# Fitting a minibinder to glutathione-dependent formaldehyde-activating enzyme

The surface that this 91-residue minibinder covered on its target, glutathione-dependent formaldehyde-activating enzyme, was a patch of largely hydrophobic strands bordered by loops. All structures and binding effects described here were predicted by a model and should not be taken as experimental findings.

Target sequence: MAALNHLNCEAEKVAKIKGGCLCGEVQYESTAEPLMVAACHCTNCRKQSGTAFSMNIGVPADSVSVTGGSLTTYEDAGASGEPVLRKFCNKCGSPILTNLKAADGVSFIKAGTLDDSSWVVPGAEIWCDSKASWGSLGEALPKMPGNPPFG

Starting binder: GELTEEEKELAEKAKEKGKKAIEKYEDYLDDPEFELSFDEFLDLWIAYSAFVRVRNSKDEEFMRLAEKVSEIFFAVVERNKGGKLLKKLQI

Folding the sequences together gives this model.
């Protein structure tokens, strides 16, 4: 049986992006590589998240599978006037993902709901003129191997 | 540091995206009237993000491409603070 257990430990293909809400009712997964990772400091993100910013993982919208009957949409109006669809669990309140018309091919998953967020590396911060004075990420952006042009 | 096999594949994909992005958008750095559509901005951002995902590459070509793409991306972000492009990204 030890030899069979060793063979059964061979790597299996799994979804790279998995997560869900606090109560477990809403769950999602995607096998896509992240398109981008960004913090959004706008006031709507602060109010929805209850913290200084939202941390967002952009994935192809058609790559995301979401389950759970408590997933609910709040239709928000963005600063552009275009709809921003903020999806959350109506049982526990967890914000799950956002879809917006301006980027309708992308779903923005809220990184705090990931089962494993150890790989998350922010690439940009947006709406920085709206940052809360207490909401610093420390270094604003990770450095690439080599100096950024204005670093 | 040596990259894992997965990281090597990601690095090659990033270099290919970076070359295409530089070809399309490098003139932005020298032309203050050059404007990107929102889709072009997303395209550039995806290319930049591909390099961010592979943090420990020591490949000289990777580093040169990453630096150039980053320079272009940051220039676009800086010139468009408070402008139409960034208003569309209220996530």
């Amino acid at each position: 049986m030890a030899a069979l257990n060793h063979l059964n430990c061979e790597a299996e293909k799994v979804a790279k992006i998995k997560g869900g809400c606090l109560c477990g009712e809403v769950q999602y997964e995607s096998t896509a590589e992240p398109l981008m990772v960004a913090a959004c400091h706008c006031t709507n993100c602060r109010k929805q998240s209850g913290t200084a910013f939202s941390m967002n993982i952009g994935v192809p919208a058609d790559s995301v599978s979401v389950t759970g009957g408590s997933l609910t949409t709040y239709e928000d109006a963005g600063a552009s006037g275009e709809p921003v669809l903020r999806k959350f669990c109506n049982k526990c309140g967890s914000p799950i993902l956002t879809n917006l018309k301006a980027a309708d091919g992308v779903s923005f998953i809220k990184a705090g709901t990931l089962d494993d967020s150890s790989w998350v590396v922010p690439g940009a911060e947006i709406w920085c003129d709206s940052k809360a004075s207490w909401g610093s990420l420390g270094e604003a952006l990770p450095k690439m191997p080599g100096n950024p042009p204005f670093g | 540091g040596e990259l894992t096999e997965e990281e090597k594949e990601l690095a090659e994909k990033a270099k290919e995206k970076g070359k295409k992005a530089i070809e399309k958008y490098e003139d932005y750095l020298d032309d203050p009237e050059f404007e990107l559509s929102f889709d072009e901005f997303l395209d550039l951002w995806i290319a930049y993000s591909a390099f961010v995902r592979v943090r420990n590459s020591k490949d000289e070509e990777f580093m040169r491409l990453a630096e150039k793409v980053s320079e272009i991306f940051f220039a676009v972000v800086e010139r468009n603070k408070g402008g139409k492009l960034l208003k569309k990204l209220q996530i």

At the start, the binder's second helix laid W45, I46 and S49 against target L35 and M36. Its C-terminal tail placed Q90 against target C42 and W127, and I91 among target N56, F108 and I126. Each design made one or more swaps in the best binder so far, called the parent.

## 1. S49D/V52W/K88M

The predicted binding outcome for S49D/V52W/K88M, compared with the starting parent, was a gain. On helix 2, D49 kept serine's contact with target M36 and added a hydrogen bond to the backbone of target V37. Valine 52 had touched target V121 and G123; the larger tryptophan kept G123, reached P142 and P149, and hydrogen-bonded to the P122 backbone. On helix 4, residue 88 moved from target A102 to S80.

The whole binder also shifted, and no single swap could take the credit. This design became the parent.

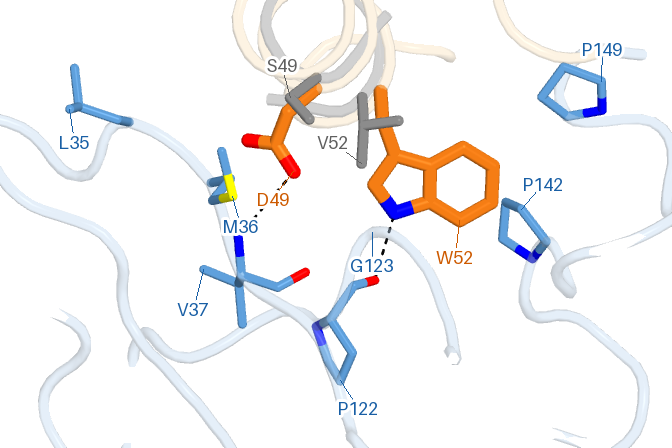
V52W and S49D near target M36, V37, P122 and P142, with old side chains gray, new ones orange and target residues blue. Each close-up shows one of several predicted models, with close polar atoms joined by dashes; the description keeps to bonds found in a majority of the models.

## 2. R53M/K84Y/K87F

By the model's reckoning, R53M/K84Y/K87F was a weaker binder than the parent. On helix 4, K84 had touched target S80 and formed a salt bridge with target E82, whereas tyrosine found no lasting contact. F87 kept target A79 and W127 but lost S80, and M53 on helix 2 added target M36. Losing the charge pair was one plausible cost.

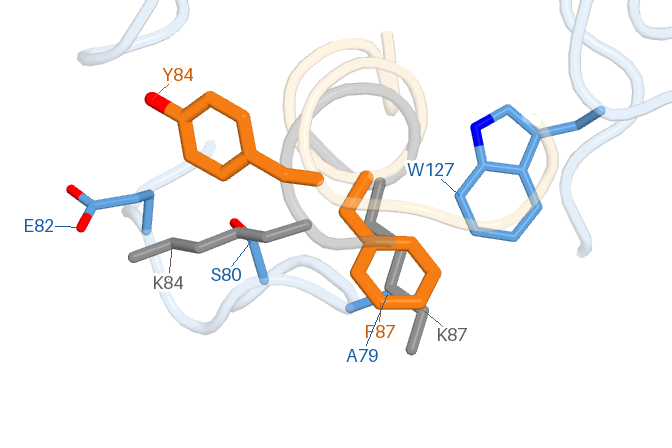
K87F and K84Y beside target A79, S80, E82 and W127.

## 3. L89Y

With L89Y swapped in, the binder ended up weaker than the parent in the prediction. This tail residue kept its backbone hydrogen bond to target W127 but lost leucine's contact with target I126, while binder I91 stopped resting against target T98. The long, flat ring probably fitted less well than leucine.

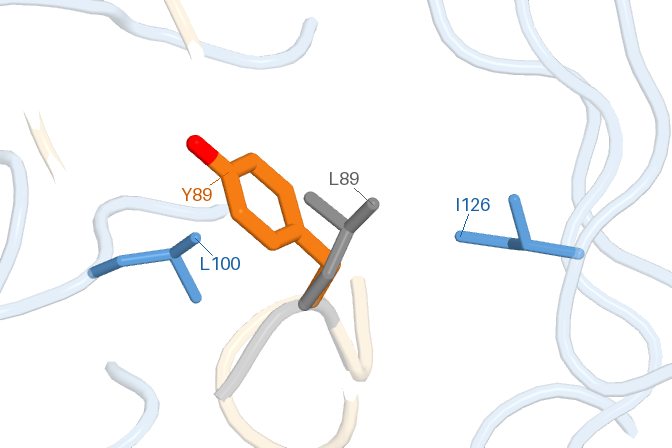
L89Y with target L100 and I126.

## 4. D49N

For predicted binding to the target, D49N was unfavorable. Asparagine still lay against target M36, but the parent's hydrogen bond from helix 2 to the target V37 backbone disappeared. The two side chains are nearly the same size, which pointed to chemistry: aspartate offers two charged oxygens to backbone NH groups, and asparagine only one neutral oxygen.

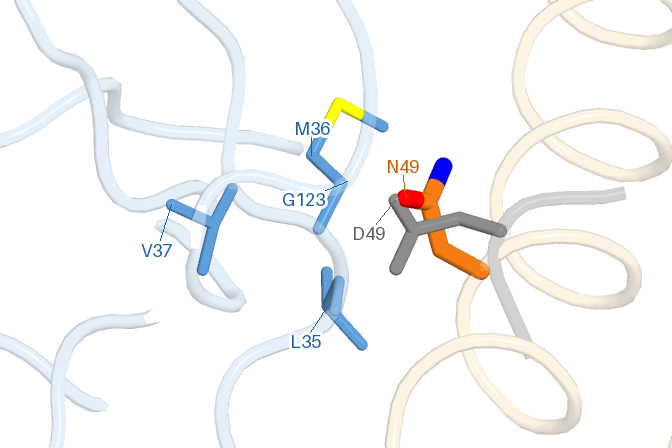
D49N with target L35, M36, V37 and G123.

## 5. D39K/D49N/W52V

Computationally, the binder carrying D39K/D49N/W52V bound less favorably than the parent. All three swaps lay on helix 2. N49 again lacked the bond to target V37, and V52 gave up tryptophan's contacts with target P122, P142 and P149. K39 lost aspartate's faint touch on target A102 and A103, and the binder shifted. Since D49N had hurt alone, the cost of the other two remained uncertain.

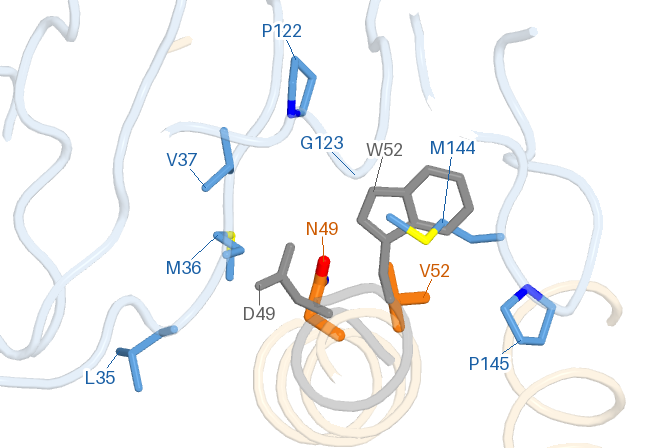
W52V and D49N near target M36, V37, P122 and G123.

## 6. L42K/I46M/I91V

In mutant L42K/I46M/I91V, predicted binding was greatly diminished. The model could not place this binder reliably, leaving only the parent's contacts to interpret. On helix 2, L42 had grazed target M36 and A103, and I46 had rested on target L35 and M36. Terminal I91 had nestled against target F108 and I126, its backbone bonded to target R86, T98 and K110. Shortening it, or putting a charge near the hydrophobic strands, may have disrupted the fit.

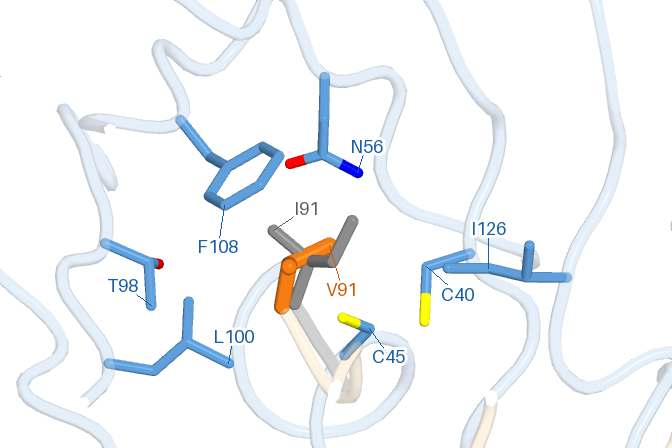
I91V among target N56, T98, F108 and I126.

## 7. I46F

For I46F, the modelled binding outcome against the parent was a gain. Phenylalanine retained isoleucine's contacts with target L35 and M36 and extended to V106, although neighboring binder W45 lost target A38. The larger ring probably let helix 2 cover more of the nonpolar strand surface. The swap was carried forward.

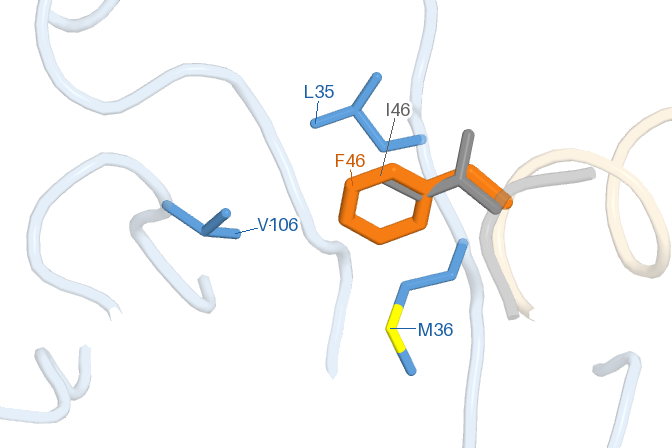
I46F with target L35, M36 and V106.

## 8. M88I

The model judged the M88I variant a weaker binder than its parent. Both side chains touched target S80 from helix 4, so the contacts did not explain the loss. Isoleucine branches close to the backbone and generally suits helices less well than methionine, which may have mattered.

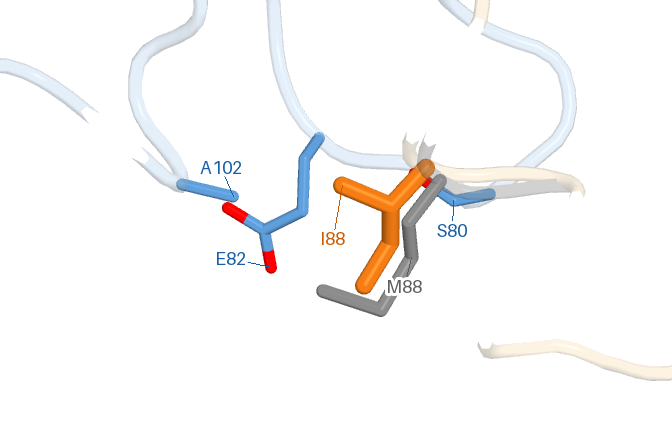
M88I near target S80, E82 and A102.

## 9. L42R/W45I/K84T

Swapping in L42R/W45I/K84T left a far weaker predicted binder, with no dependable placement on the target. In the parent, W45 on helix 2 had covered target M36, I126 and M144, L42 had brushed target A103, and K84 had paired with target E82. The design removed an aromatic ring and a salt-bridge partner while adding charge to helix 2; any of these could have contributed.

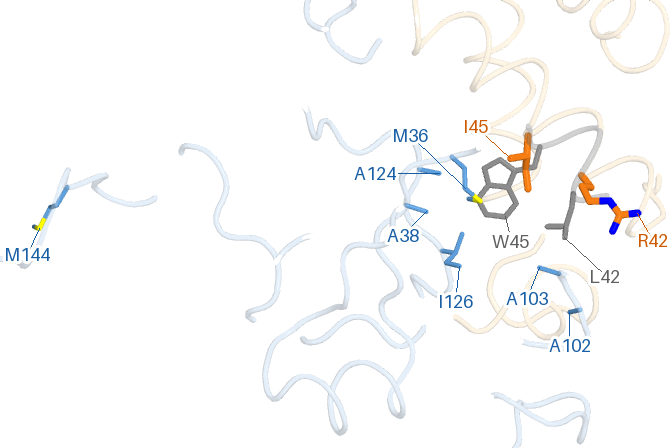
W45I and L42R near target M36, A103, I126 and M144.

## 10. Q90R

Q90R was strongly unfavorable for computed binding. In the tail, arginine kept target C42 and W127 and spread onto N44, G78 and A79, but lost glutamine's hydrogen bond to the A79 backbone. Binder K87 and M88 also left target S80. The longer, charged side chain apparently disturbed a close fit, even though it touched more of the target.

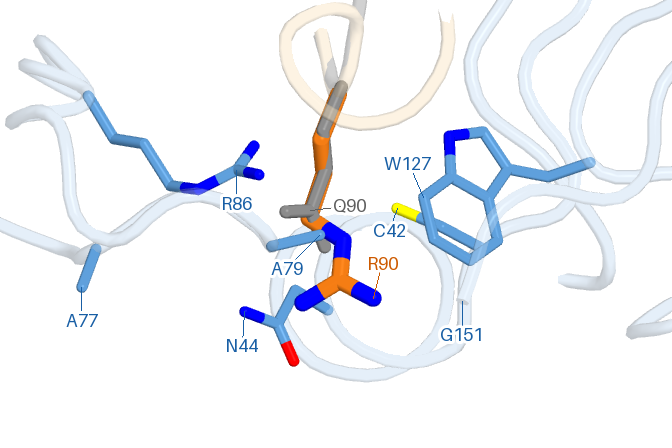
Q90R with target C42, N44, A79 and W127.

## 11. L89Y/Q90R/I91V

In the computation, the binder carrying L89Y/Q90R/I91V bound far less favorably than the parent. No trustworthy arrangement emerged for the complex. The original tail had lain along target I126 and W127, held by several hydrogen bonds. L89Y and Q90R had each hurt alone, so this result said little about I91V itself.

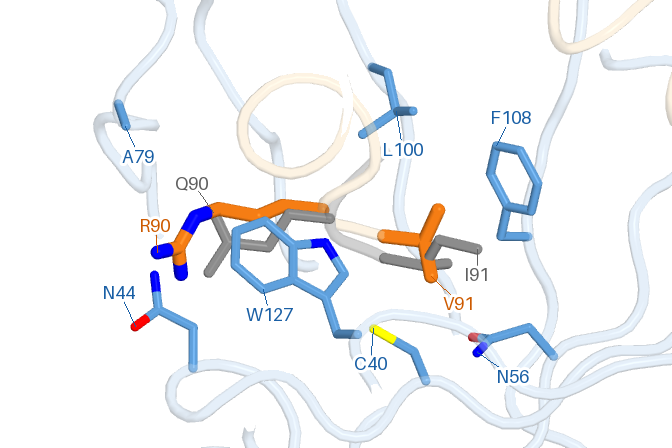
I91V and Q90R near target N56, A79, F108 and W127.

## 12. F34K/D39E/W45F

Mutant F34K/D39E/W45F showed greatly enhanced predicted binding. On helix 2, F45 kept tryptophan's contacts with target M36 and I126 and traded M144 for A124. Its neighbors adjusted: F46 reached target F108 and D49 added a hydrogen bond to the target A124 backbone, although W52 lost its bond to target P122.

Loop residue 34 had no steady contact before or after, and residue 39 only skimmed target A102. The smaller ring may therefore have let the helix settle better, but W45F was never tested alone. All three swaps entered the new parent.

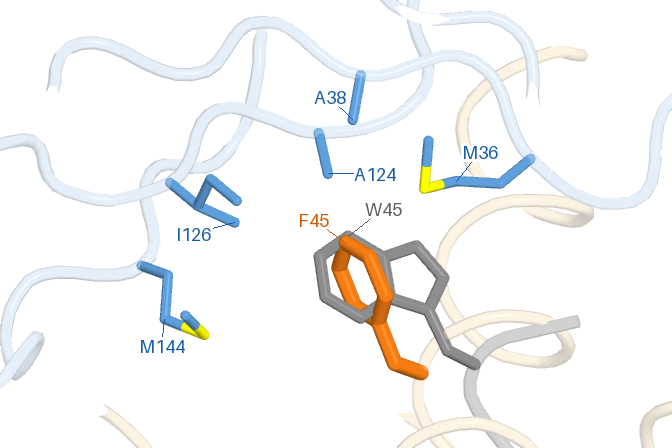
W45F among target M36, A38, A124, I126 and M144.

## 13. R53N/F74N/L89M

The expected binding outcome for R53N/F74N/L89M, relative to the parent, was a loss. R53 on helix 2 had leaned on target V37, which the shorter asparagine only grazed, and binder D49 lost target G123. Residue 74 on helix 3 stayed marginal, while M89 kept leucine's tail contacts. The clearest change lay around position 53, though its effect was not isolated.

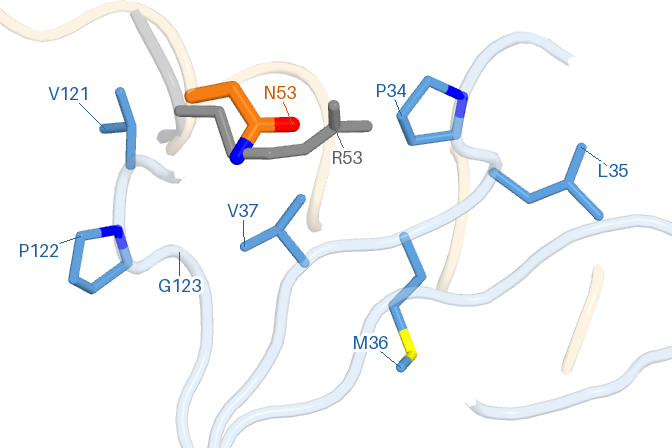
R53N near target V37, V121 and G123.

## 14. F73Y

By the model's estimate, F73Y was about as good a binder as the parent. On helix 3, phenylalanine had rested on target M144, whereas tyrosine only brushed target F150. Binder V77 gained target F150, and binder D49 bonded to the target G123 backbone. These changes may have offset each other, and the parent was retained.

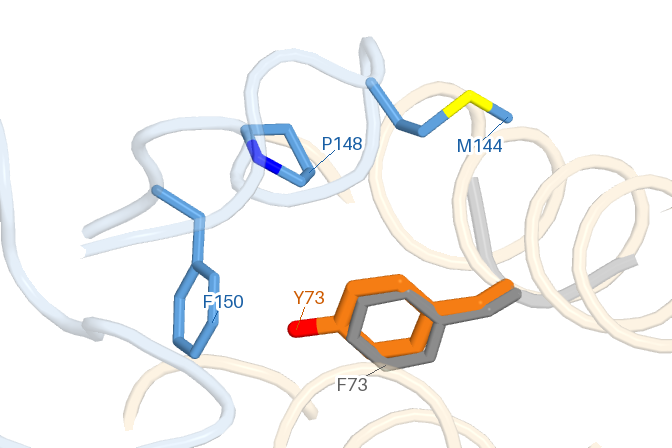
F73Y with target M144, P148 and F150.

## 15. W52V/V54L/L86F

With W52V/V54L/L86F in place, the binder came out far weaker in the model. V52 kept target G123 but no longer reached P142, while binder D49 lost target G123 and A124 and binder F46 lost target F108. Loop residue 54 made no lasting contact either way, and residue 86 on helix 4 remained peripheral. Tryptophan may have helped position helix 2, although the accompanying swaps could also have acted through the binder's fold.

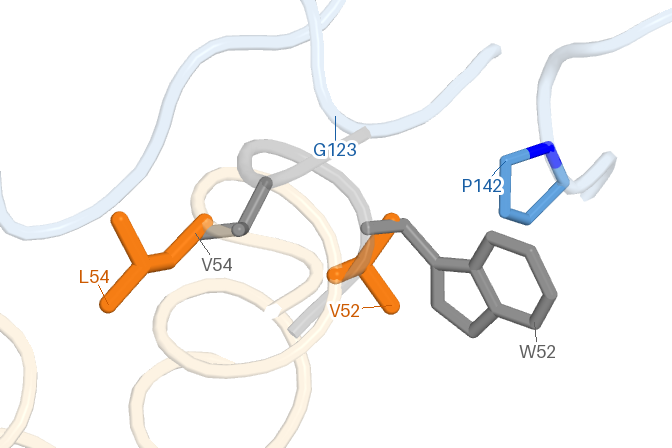
W52V and V54L with target G123 and P142.

## 16. V77F

Toward this target, V77F was predicted to be unfavorable. Valine on helix 3 had contacted target M144, and phenylalanine met target F150 instead. Binder F46 lost target F108, and binder D49 lost its bond to target A124. Extra bulk on helix 3 may have nudged helix 2 out of position.

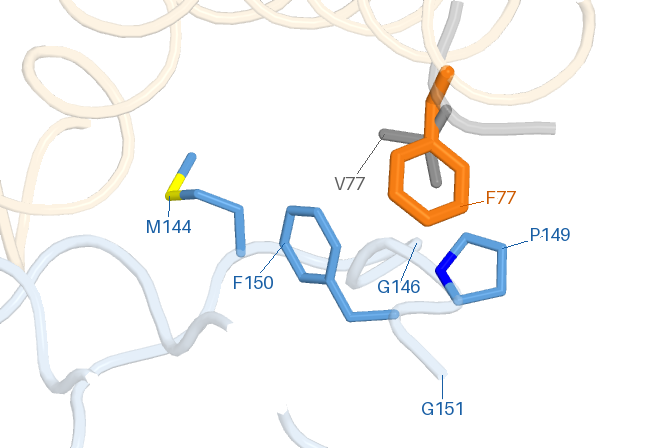
V77F near target M144, P149 and F150.

## 17. D49L/W52I/R53I

As computed, the binder carrying D49L/W52I/R53I bound much less favorably than the parent and could not be positioned with confidence. This stretch of helix 2 had contacted target M36, V37, G123 and P142. Leucine could not reproduce aspartate's hydrogen bonds to the target V37 and A124 backbones, so hydrophobic replacements probably left polar groups unsatisfied. Removing the tryptophan and arginine may have added to the cost.

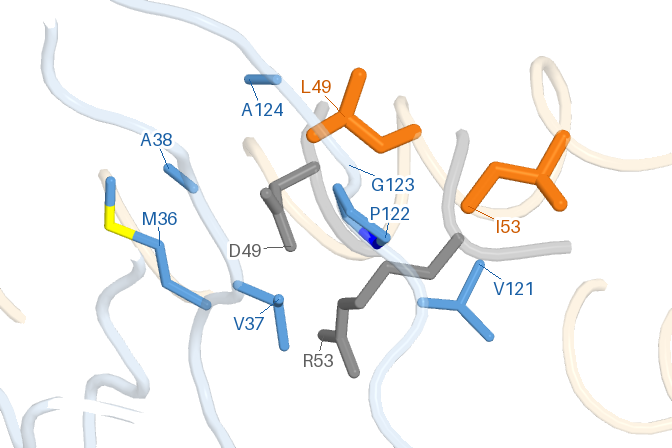
D49L and R53I near target M36, V37, G123 and A124.

## 18. K17E/F38I/Q90E

For mutant K17E/F38I/Q90E, modelled binding was sharply diminished. In the tail, E90 kept glutamine's contacts and gained a hydrogen bond to target N44 and a salt bridge with target R86, but sat close to the negatively charged target D76. On helix 2, I38 lost phenylalanine's contact with target L100, and D49 lost its bond to target V37. On helix 1, residue 17 stopped grazing target P34 and L35, and K13 lost its salt bridge with target E33. Repulsion and poorer packing were both possible causes.

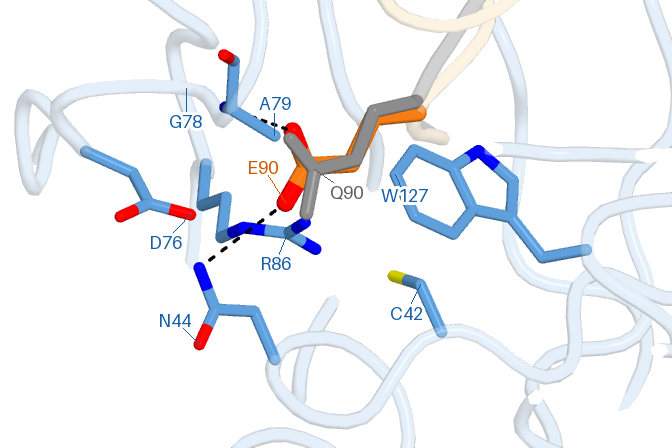
Q90E with target N44, D76, A79, R86 and W127.

## The resulting binder and what the target wanted

Design 12 was the best overall, with a confidently modelled interface and far better predicted binding than the start. It carried F34K/D39E/W45F/I46F/S49D/V52W/K88M.

Final binder: GELTEEEKELAEKAKEKGKKAIEKYEDYLDDPEKELSFEEFLDLFFAYDAFWRVRNSKDEEFMRLAEKVSEIFFAVVERNKGGKLLKMLQI

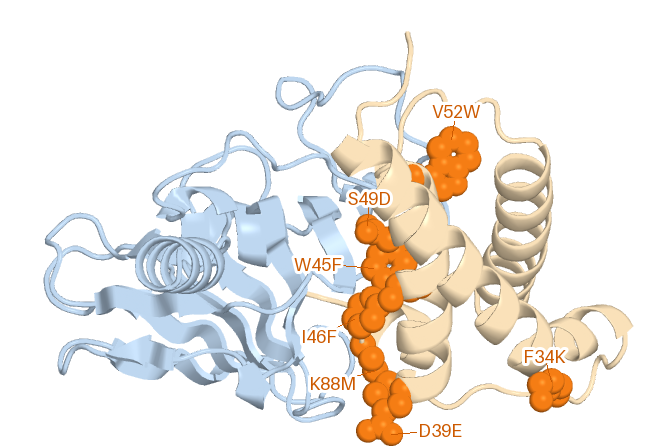
The whole final complex, with the target pale blue, the binder pale orange and side chains that differ from the start as orange spheres.

The predictions favored an aromatic face on helix 2: F38 against target L100, F45 against target M36, A124 and I126, F46 against target L35, V106 and F108, and W52 reaching target P142. Of these, only F46 was supported by a single swap. Amid the rings, they favored aspartate at binder position 49, bonded to the target V37 and A124 backbones; even asparagine fared worse there.

At the C terminus, the predictions favored keeping the original tail, with L89 on target I126, neutral Q90 bonded to target A79, and I91 tucked against target F108 and I126 with its backbone hydrogen bonds intact. On helix 4, methionine was preferred to isoleucine at position 88, and both designs that removed K84, the partner of target E82, fared worse, though each included other swaps.

The clearest changes to avoid were arginine at binder position 90, tyrosine at 89 and phenylalanine at 77. Combined swaps also cautioned against positive charge at 42 and smaller side chains at 52 or 91. Overall, the model favored hydrophobic packing that preserved the hydrogen bonds to the target's backbone.